The target was large ribosomal subunit protein uL10.

Target sequence: MNKDQKNEVIEALKEKFNQYNNFYVTNTESLTVAQVTKLRRICFDKNVEMKVAKNTLIKKALESIDSTKFTGVYESLNGVTALLFSENAKEPALIISSFRAESKGEKPVLKAAYIDSSIFVGDKELESLKTLKSKNDLIGEIIGLLQSPAKNVISGLNAGGKLASLVKALEERAQA

Starting minibinder sequence: STYVELLREMLEILDLLERLAQNRIVRRYIRMIKREVRRILREGPDYQSLRRLLDFMTRAIERMERELRQ

This is the structural model for those sequences.
Amino acid sequence: MNKDQKNEVIEALKEKFNQYNNFYVTNTESLTVAQVTKLRRICFDKNVEMKVAKNTLIKKALESIDSTKFTGVYESLNGVTALLFSENAKEPALIISSFRAESKGEKPVLKAAYIDSSIFVGDKELESLKTLKSKNDLIGEIIGLLQSPAKNVISGLNAGGKLASLVKALEERAQA
Amino acid sequence: STYVELLREMLEILDLLERLAQNRIVRRYIRMIKREVRRILREGPDYQSLRRLLDFMTRAIERMERELRQ
Repeated sequence: MNKDQKNEVIEALKEKFNQYNNFYVTNTESLTVAQVTKLRRICFDKNVEMKVAKNTLIKKALESIDSTKFTGVYESLNGVTALLFSENAKEPALIISSFRAESKGEKPVLKAAYIDSSIFVGDKELESLKTLKSKNDLIGEIIGLLQSPAKNVISGLNAGGKLASLVKALEERAQA
Repeated sequence: STYVELLREMLEILDLLERLAQNRIVRRYIRMIKREVRRILREGPDYQSLRRLLDFMTRAIERMERELRQ
């Protein structure tokens, strides 16, 4: 691959990293050609883009976007790397989990995920990624947890009902 | 951002809850929650910090509910 071809790959990767707010770094080493082909078809059917690229080019693309933002991902750029991109941030985790269950194996391995400025490192994070909620949903749940204390702390007091109404209104704004 | 505004309004609600709570242990948990929300506001609300706050608040509120039943 000559310098112009490498630059084209780097620019294409940069476009994908900028198009999506998230990406998954997976290890596809030891998968057979048939297994990789099947994984690509599943990704395609689920509107997940799968891109295999050299780790050095992935790192160059990420560094050119921001010199420090992706530092936690770079240790995961080893072995045979496949990047997964999706509009639905949890879909790649679901694909990895179901593919491993169907093949009764441990592959592909999740090495890292970058989700909304958070970096998840290691295969152990796969289960939490399968249950991702939006930041709006998380903030709504956090605010909604205040409903019970608002009522119980001030049980029977006039202020208690008003406070619970304020919490509910704020929860609804977070989830809108 | 909208997330920051929502968390700041939540702090105002937490401050009011702290002033109205009569149970000393309940007030302590409210102060712990306020401290965590302030930290997230300083550092920026990222996904992991919001998940940790949700987990912490779930446990803290359960303990506050137990105190109020005693």

All structures and binding outcomes described here were predicted by computation, and none was measured.

The first mutant of the starting design, which served as the template until bettered, had valine in place of Leu53 and tyrosine in place of Leu68. Both leucines lay in the binder's third helix, Leu53 against target Ile142 and Leu68 against target Asn152 and Val153. In summary, the pair was a large predicted setback. No reliable complex emerged, and the effects of the two replacements could not be separated.

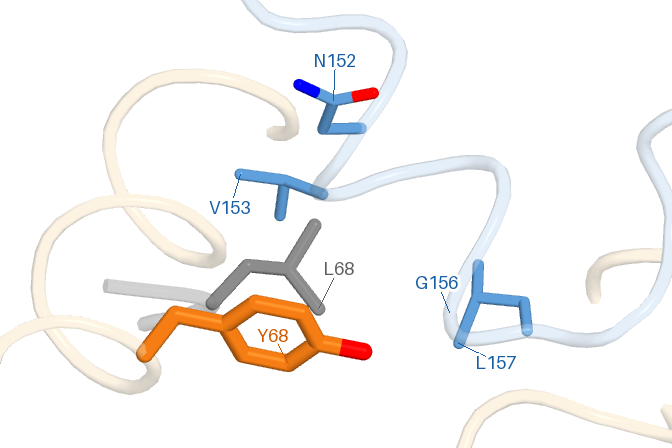
Tyrosine in place of Leu68 near target Asn152 and Val153, with the old side chain gray, the new one orange and target residues blue. The close-ups each come from a single predicted structure, whose polar contacts are dashed; the discussion ignores those that don't recur across predictions.

The next mutant had aspartate in place of Ala21 and arginine in place of Tyr47. Ala21, in a loop, only grazed target Val153. Tyr47, in the third helix, nestled among target Phe120, Leu132, Lys133 and Leu138, with hydrogen bonds to Ser118 and the Lys133 backbone. This was predicted to be a far poorer binder than the template. It could not be placed with confidence, perhaps because arginine brought charge into a largely nonpolar pocket, although the aspartate may have contributed.

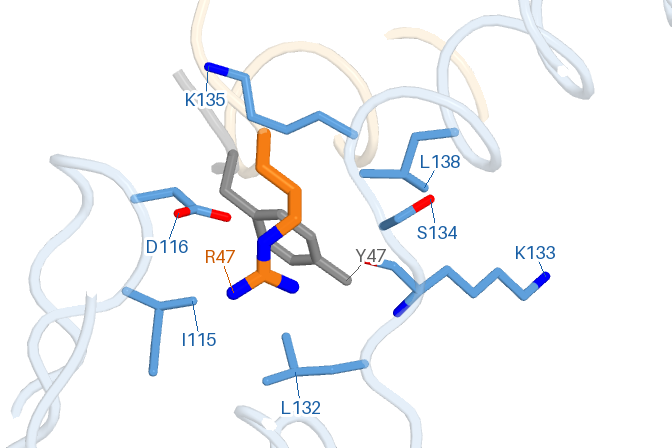
Arginine in place of Tyr47, laid onto the template's pose, near target Leu132, Lys133 and Leu138.

Serine in place of Ile13 was combined with histidine in place of Leu68. Ile13, in the first helix, had touched target Val167, and Leu68 target Asn152 and Val153. Carrying both replacements, the binder was expected to interact much more weakly than the template. Its binding mode was unresolved. Each replacement made an aliphatic position more polar, so lost hydrophobic packing was a plausible cause.

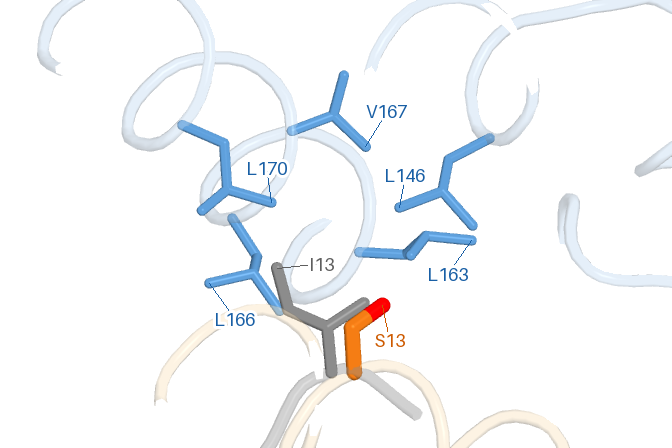
Serine in place of Ile13, near target Leu166, Val167 and Leu170.

Lysine in place of Leu53 was tested alone, at the position that met target Ile142. The predicted consequence was that binding worsened sharply. No dependable pose was found. A charged amine was probably costly to bury here, whether against the target or between the binder's own helices.

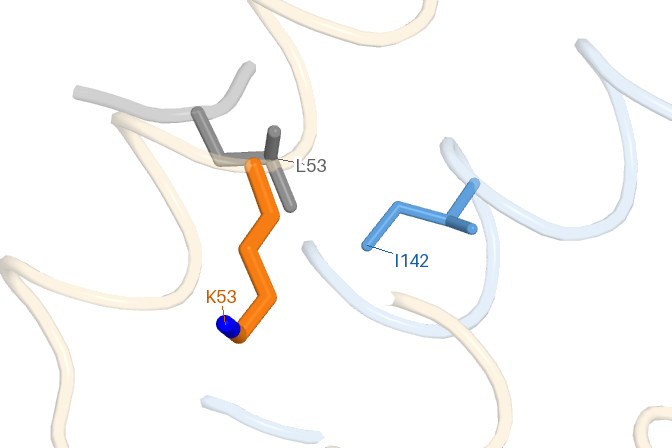
Lysine in place of Leu53, beside target Ile142.

Another mutant had tryptophan in place of Tyr47 and tyrosine in place of Gln48. Tyr47 had filled the pocket around target Leu132, while Gln48 lay against target Ser118 and Phe120. The computed result was a neutral change, and the template was kept. Trp47 still contacted target Phe120, Leu132 and Leu138 and bonded to the Lys133 backbone, while Tyr48 retained only the backbone hydrogen bond to target Ser118. The pocket apparently accepted another aromatic side chain able to donate a hydrogen bond.

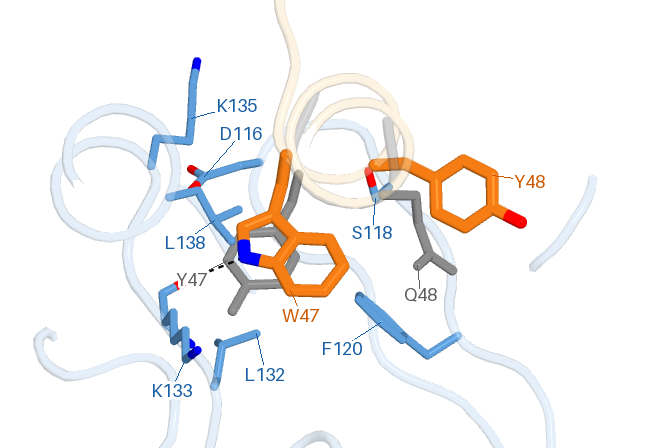
Tryptophan in place of Tyr47 and tyrosine in place of Gln48, near target Ser118, Phe120 and Leu132.

The first helix then received aspartate in place of Glu9 and isoleucine in place of Leu17. Glu9 had touched target Leu170 and formed a salt bridge with Arg173, and Leu17 had met target Ala150, Val153 and Leu163. The model rated this a likely better binder, and it became the template. Asp9 kept both interactions, Ile17 exchanged target Val153 for Pro149, and binder Ile13 and Ile30 gained packing, though some contacts elsewhere were lost. A better seating of the first helix may have been responsible, but neither replacement could be credited alone.

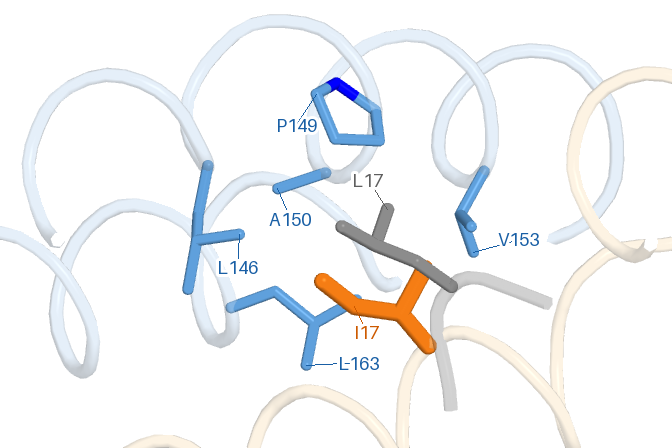
Isoleucine in place of Leu17, near target Pro149, Ala150 and Leu163.

Isoleucine in place of Leu20 came with leucine in place of Ile61. Leu20, in the first helix, had rested on target Val153 and Leu157, and Ile61, in the third, on target Pro149. With these replacements, the modelled interaction was weaker than the template's. Ile20 kept only target Leu157, Leu61 shifted to target Leu145, and binder Ile17 lost target Pro149 and Ala150. Since only branching had changed, side-chain shape seemed to matter in this region.

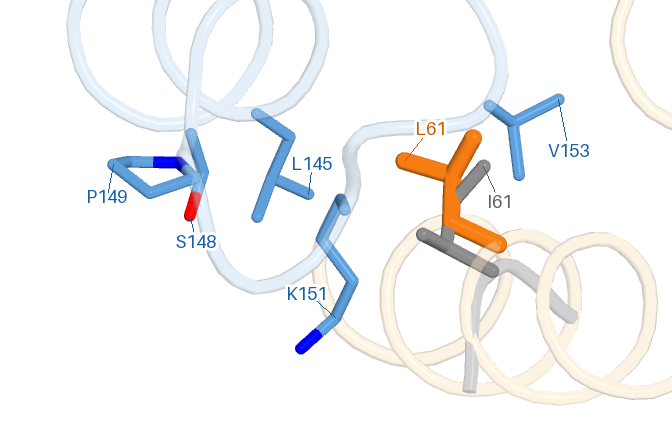
Leucine in place of Ile61, near target Leu145 and Pro149.

Asparagine in place of Thr58 altered a third-helix residue that scarcely reached target Leu145. Predicted binding held, and the replacement was not retained. Asn58 packed against that leucine, but this apparently peripheral contact seemed to add little.

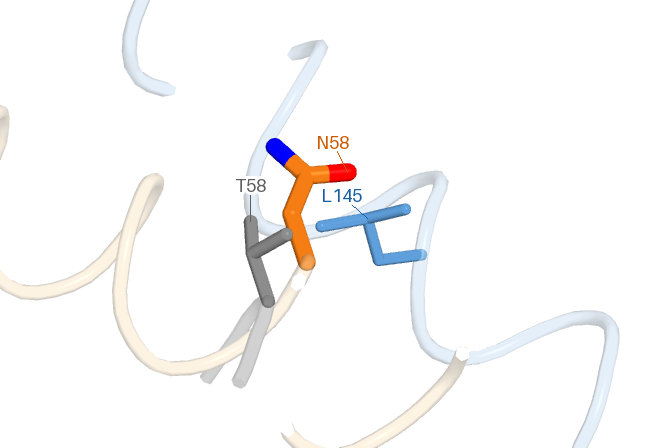
Asparagine in place of Thr58, beside target Leu145.

Glutamate in place of Tyr47 changed the residue lodged among target Phe120, Leu132 and Leu138 and hydrogen-bonded to Asp116, Ser118 and Lys133. The prediction amounted to a severe setback. No credible complex was obtained. This single replacement isolated the importance of position 47, where a carboxylate presumably could neither fill the nonpolar pocket nor donate a hydrogen bond to the target's backbone.

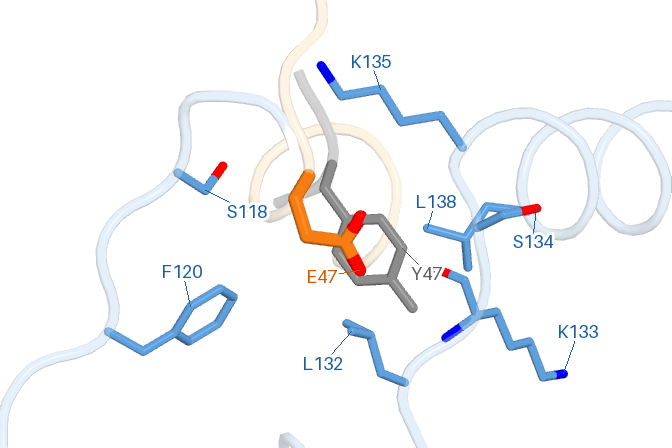
Glutamate in place of Tyr47, near target Phe120, Leu132 and Leu138.

Phenylalanine in place of Leu6 changed a first-helix residue that touched target Ile139, Arg173 and Ala174. This mutant was predicted to be a far better binder and became the template. Phe6 lay against target Ile139, Ile142, Ile143 and Leu170. Binder Tyr3 gained a hydrogen bond to target Asp116, while binder Leu50 and Leu53 withdrew from target Ile142. The broad ring probably covered this hydrophobic patch more fully than leucine had.

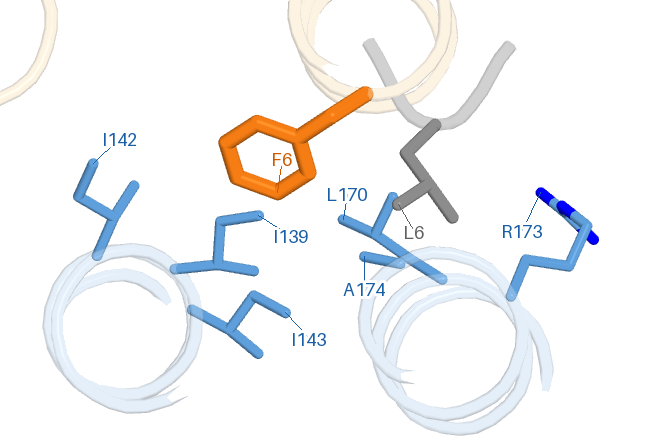
Phenylalanine in place of Leu6, near target Ile139, Ile142, Ile143 and Leu170.

Valine in place of Phe6 was paired with methionine in place of Thr58. The ring had covered the target's isoleucine patch, whereas the threonine only brushed target Leu145. Carrying this pair, the binder formed a weaker predicted interaction than the template. Val6 reached target Ile139, Ile143 and Ala174 but not Ile142 or Leu170, and Met58 leaned on target Leu145. Valine may have been too small for the patch, although a cost from methionine could not be excluded.

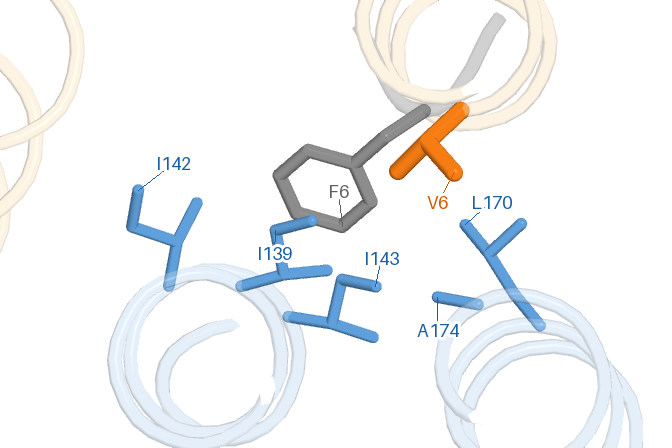
Valine in place of Phe6, near target Ile139, Ile142 and Ile143.

Asparagine in place of Gln48 accompanied leucine in place of Thr58. Gln48 had contacted target Ser118 and Phe120, and Thr58 had lain just within reach of target Leu145. As a consequence, computed binding worsened. Asn48 preserved the glutamine's contacts and Leu58 met target Leu145, so the local contacts did not explain the result. Farther away, binder Tyr3 and Leu54 lost some packing.

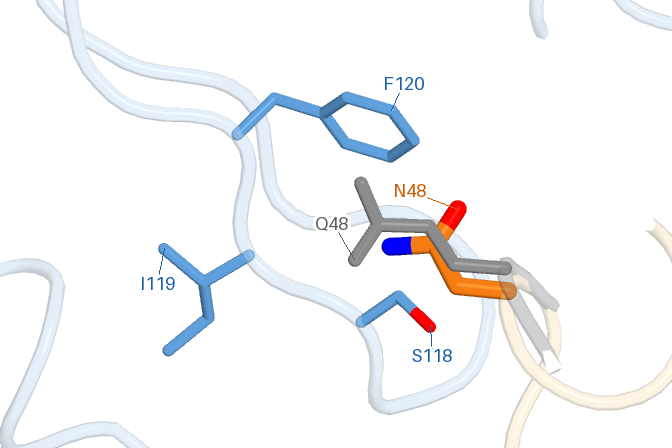
Asparagine in place of Gln48, near target Ser118 and Phe120.

The following mutant had tyrosine in place of Ile17 and leucine in place of Tyr47. Ile17 had touched target Pro149, Ala150 and Leu163, and Tyr47 target Ile115, Phe120, Leu132 and Leu138. Overall, this was a large predicted setback. Tyr17 bonded to the backbone of target Leu146 but left Pro149. Leu47 lost target Ile115 and Phe120, along with the hydrogen bonds to Asp116 and Lys133. Hydrophobicity alone thus seemed insufficient at position 47, though the added bulk at position 17 may have shared the blame.

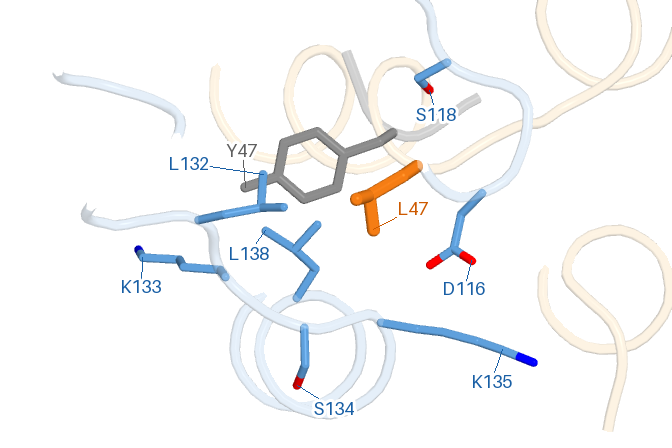
Leucine in place of Tyr47, near target Leu132, Lys135 and Leu138.

Threonine in place of Leu16 was tested with methionine in place of Asp46. Leu16, in the first helix, had contacted target Leu163, while Asp46, in the loop before the third helix, touched target Ser117 and hydrogen-bonded to Ser118. By prediction, this was likely a poorer binder than the template. Both new residues kept their packing partners, but Met46 lacked the hydrogen bond. That loss, or threonine's lower helix propensity, could have accounted for the decline.

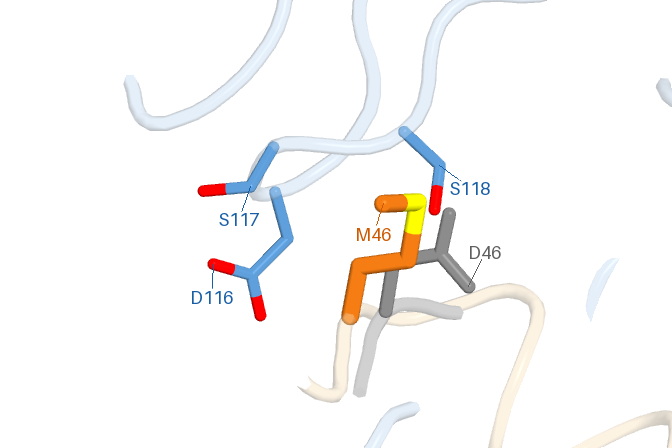
Methionine in place of Asp46, near target Ser117 and Ser118.

Histidine in place of Phe6 was joined by leucine in place of Ala21. Phe6 had spanned target Ile139, Ile142, Ile143 and Leu170, and Ala21 had made marginal contact with target Val153. With both, the binder's expected interaction was far weaker than the template's. No trustworthy arrangement was found. Histidine, although aromatic, was probably too polar for the patch, but the leucine's effect was not tested separately.

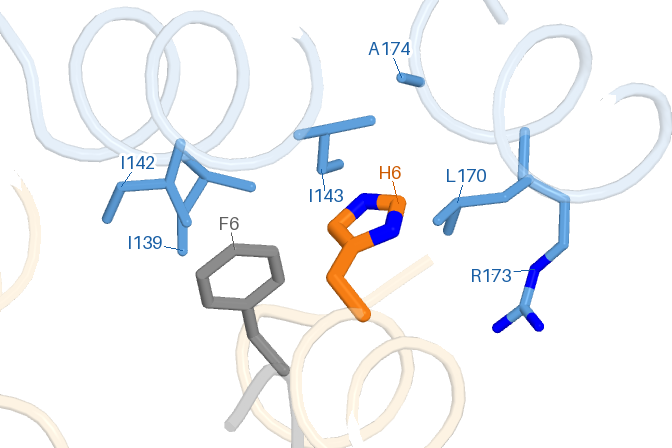
Histidine in place of Phe6, near target Ile139, Ile142 and Ile143.

Tryptophan in place of Asp9 was combined with isoleucine in place of Leu54. Asp9 had touched target Leu170 and formed a salt bridge with Arg173, while Leu54, in the third helix, met target Lys133, Leu138, Glu141 and Ile142. Predicted binding improved, and both replacements were kept. Trp9 lay against target Ile143 and Arg173, Ile54 retained all its partners except target Lys133, and binder Thr2 gained a backbone hydrogen bond to target Lys135. Packing by the indole may have outweighed the lost salt bridge, though the gain belonged to the pair.

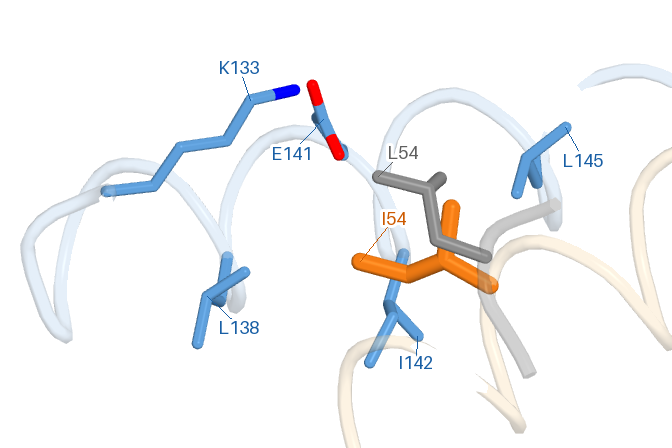
Isoleucine in place of Leu54, near target Leu138, Glu141 and Ile142.

This mutant was the best design overall and was predicted to bind far better than the start, with a confidently modelled interface. It carried phenylalanine in place of Leu6, tryptophan in place of Glu9, isoleucine in place of Leu17 and isoleucine in place of Leu54.

Final sequence: STYVEFLRWMLEILDLIERLAQNRIVRRYIRMIKREVRRILREGPDYQSLRRLIDFMTRAIERMERELRQ

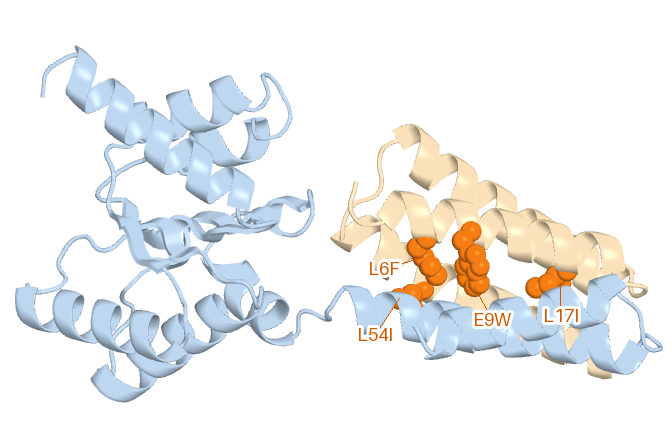
The whole final complex, with the target pale blue, the binder pale orange and the side chains that differ from the start as orange spheres.

Taken together, the predictions favored a binder with two aromatic anchors. Position 6 was best served by phenylalanine over target Ile139, Ile142 and Ile143. Position 47 called for a ring that could fill the pocket of target Phe120, Leu132 and Leu138 and donate a hydrogen bond to the Lys133 backbone, as tyrosine and tryptophan did. Beside it, binder Asp46 and Gln48 bonded to target Ser118. Nonpolar binder residues, including Met10, Leu14, Ile17, Ile54, Met57 and Ile61, covered the target helix from Leu138 to Pro149, and Trp9 packed against target Arg173 without needing a salt bridge.

The predictions most clearly disfavored charge at binder positions 47 and 53. Paired replacements also argued, less directly, against small or polar residues at position 6, leucine at 47, loss of the hydrogen bond at 46, more polar residues at 13 and 68, and altered branching at 20 and 61. Added contact from position 58 brought no evident predicted benefit.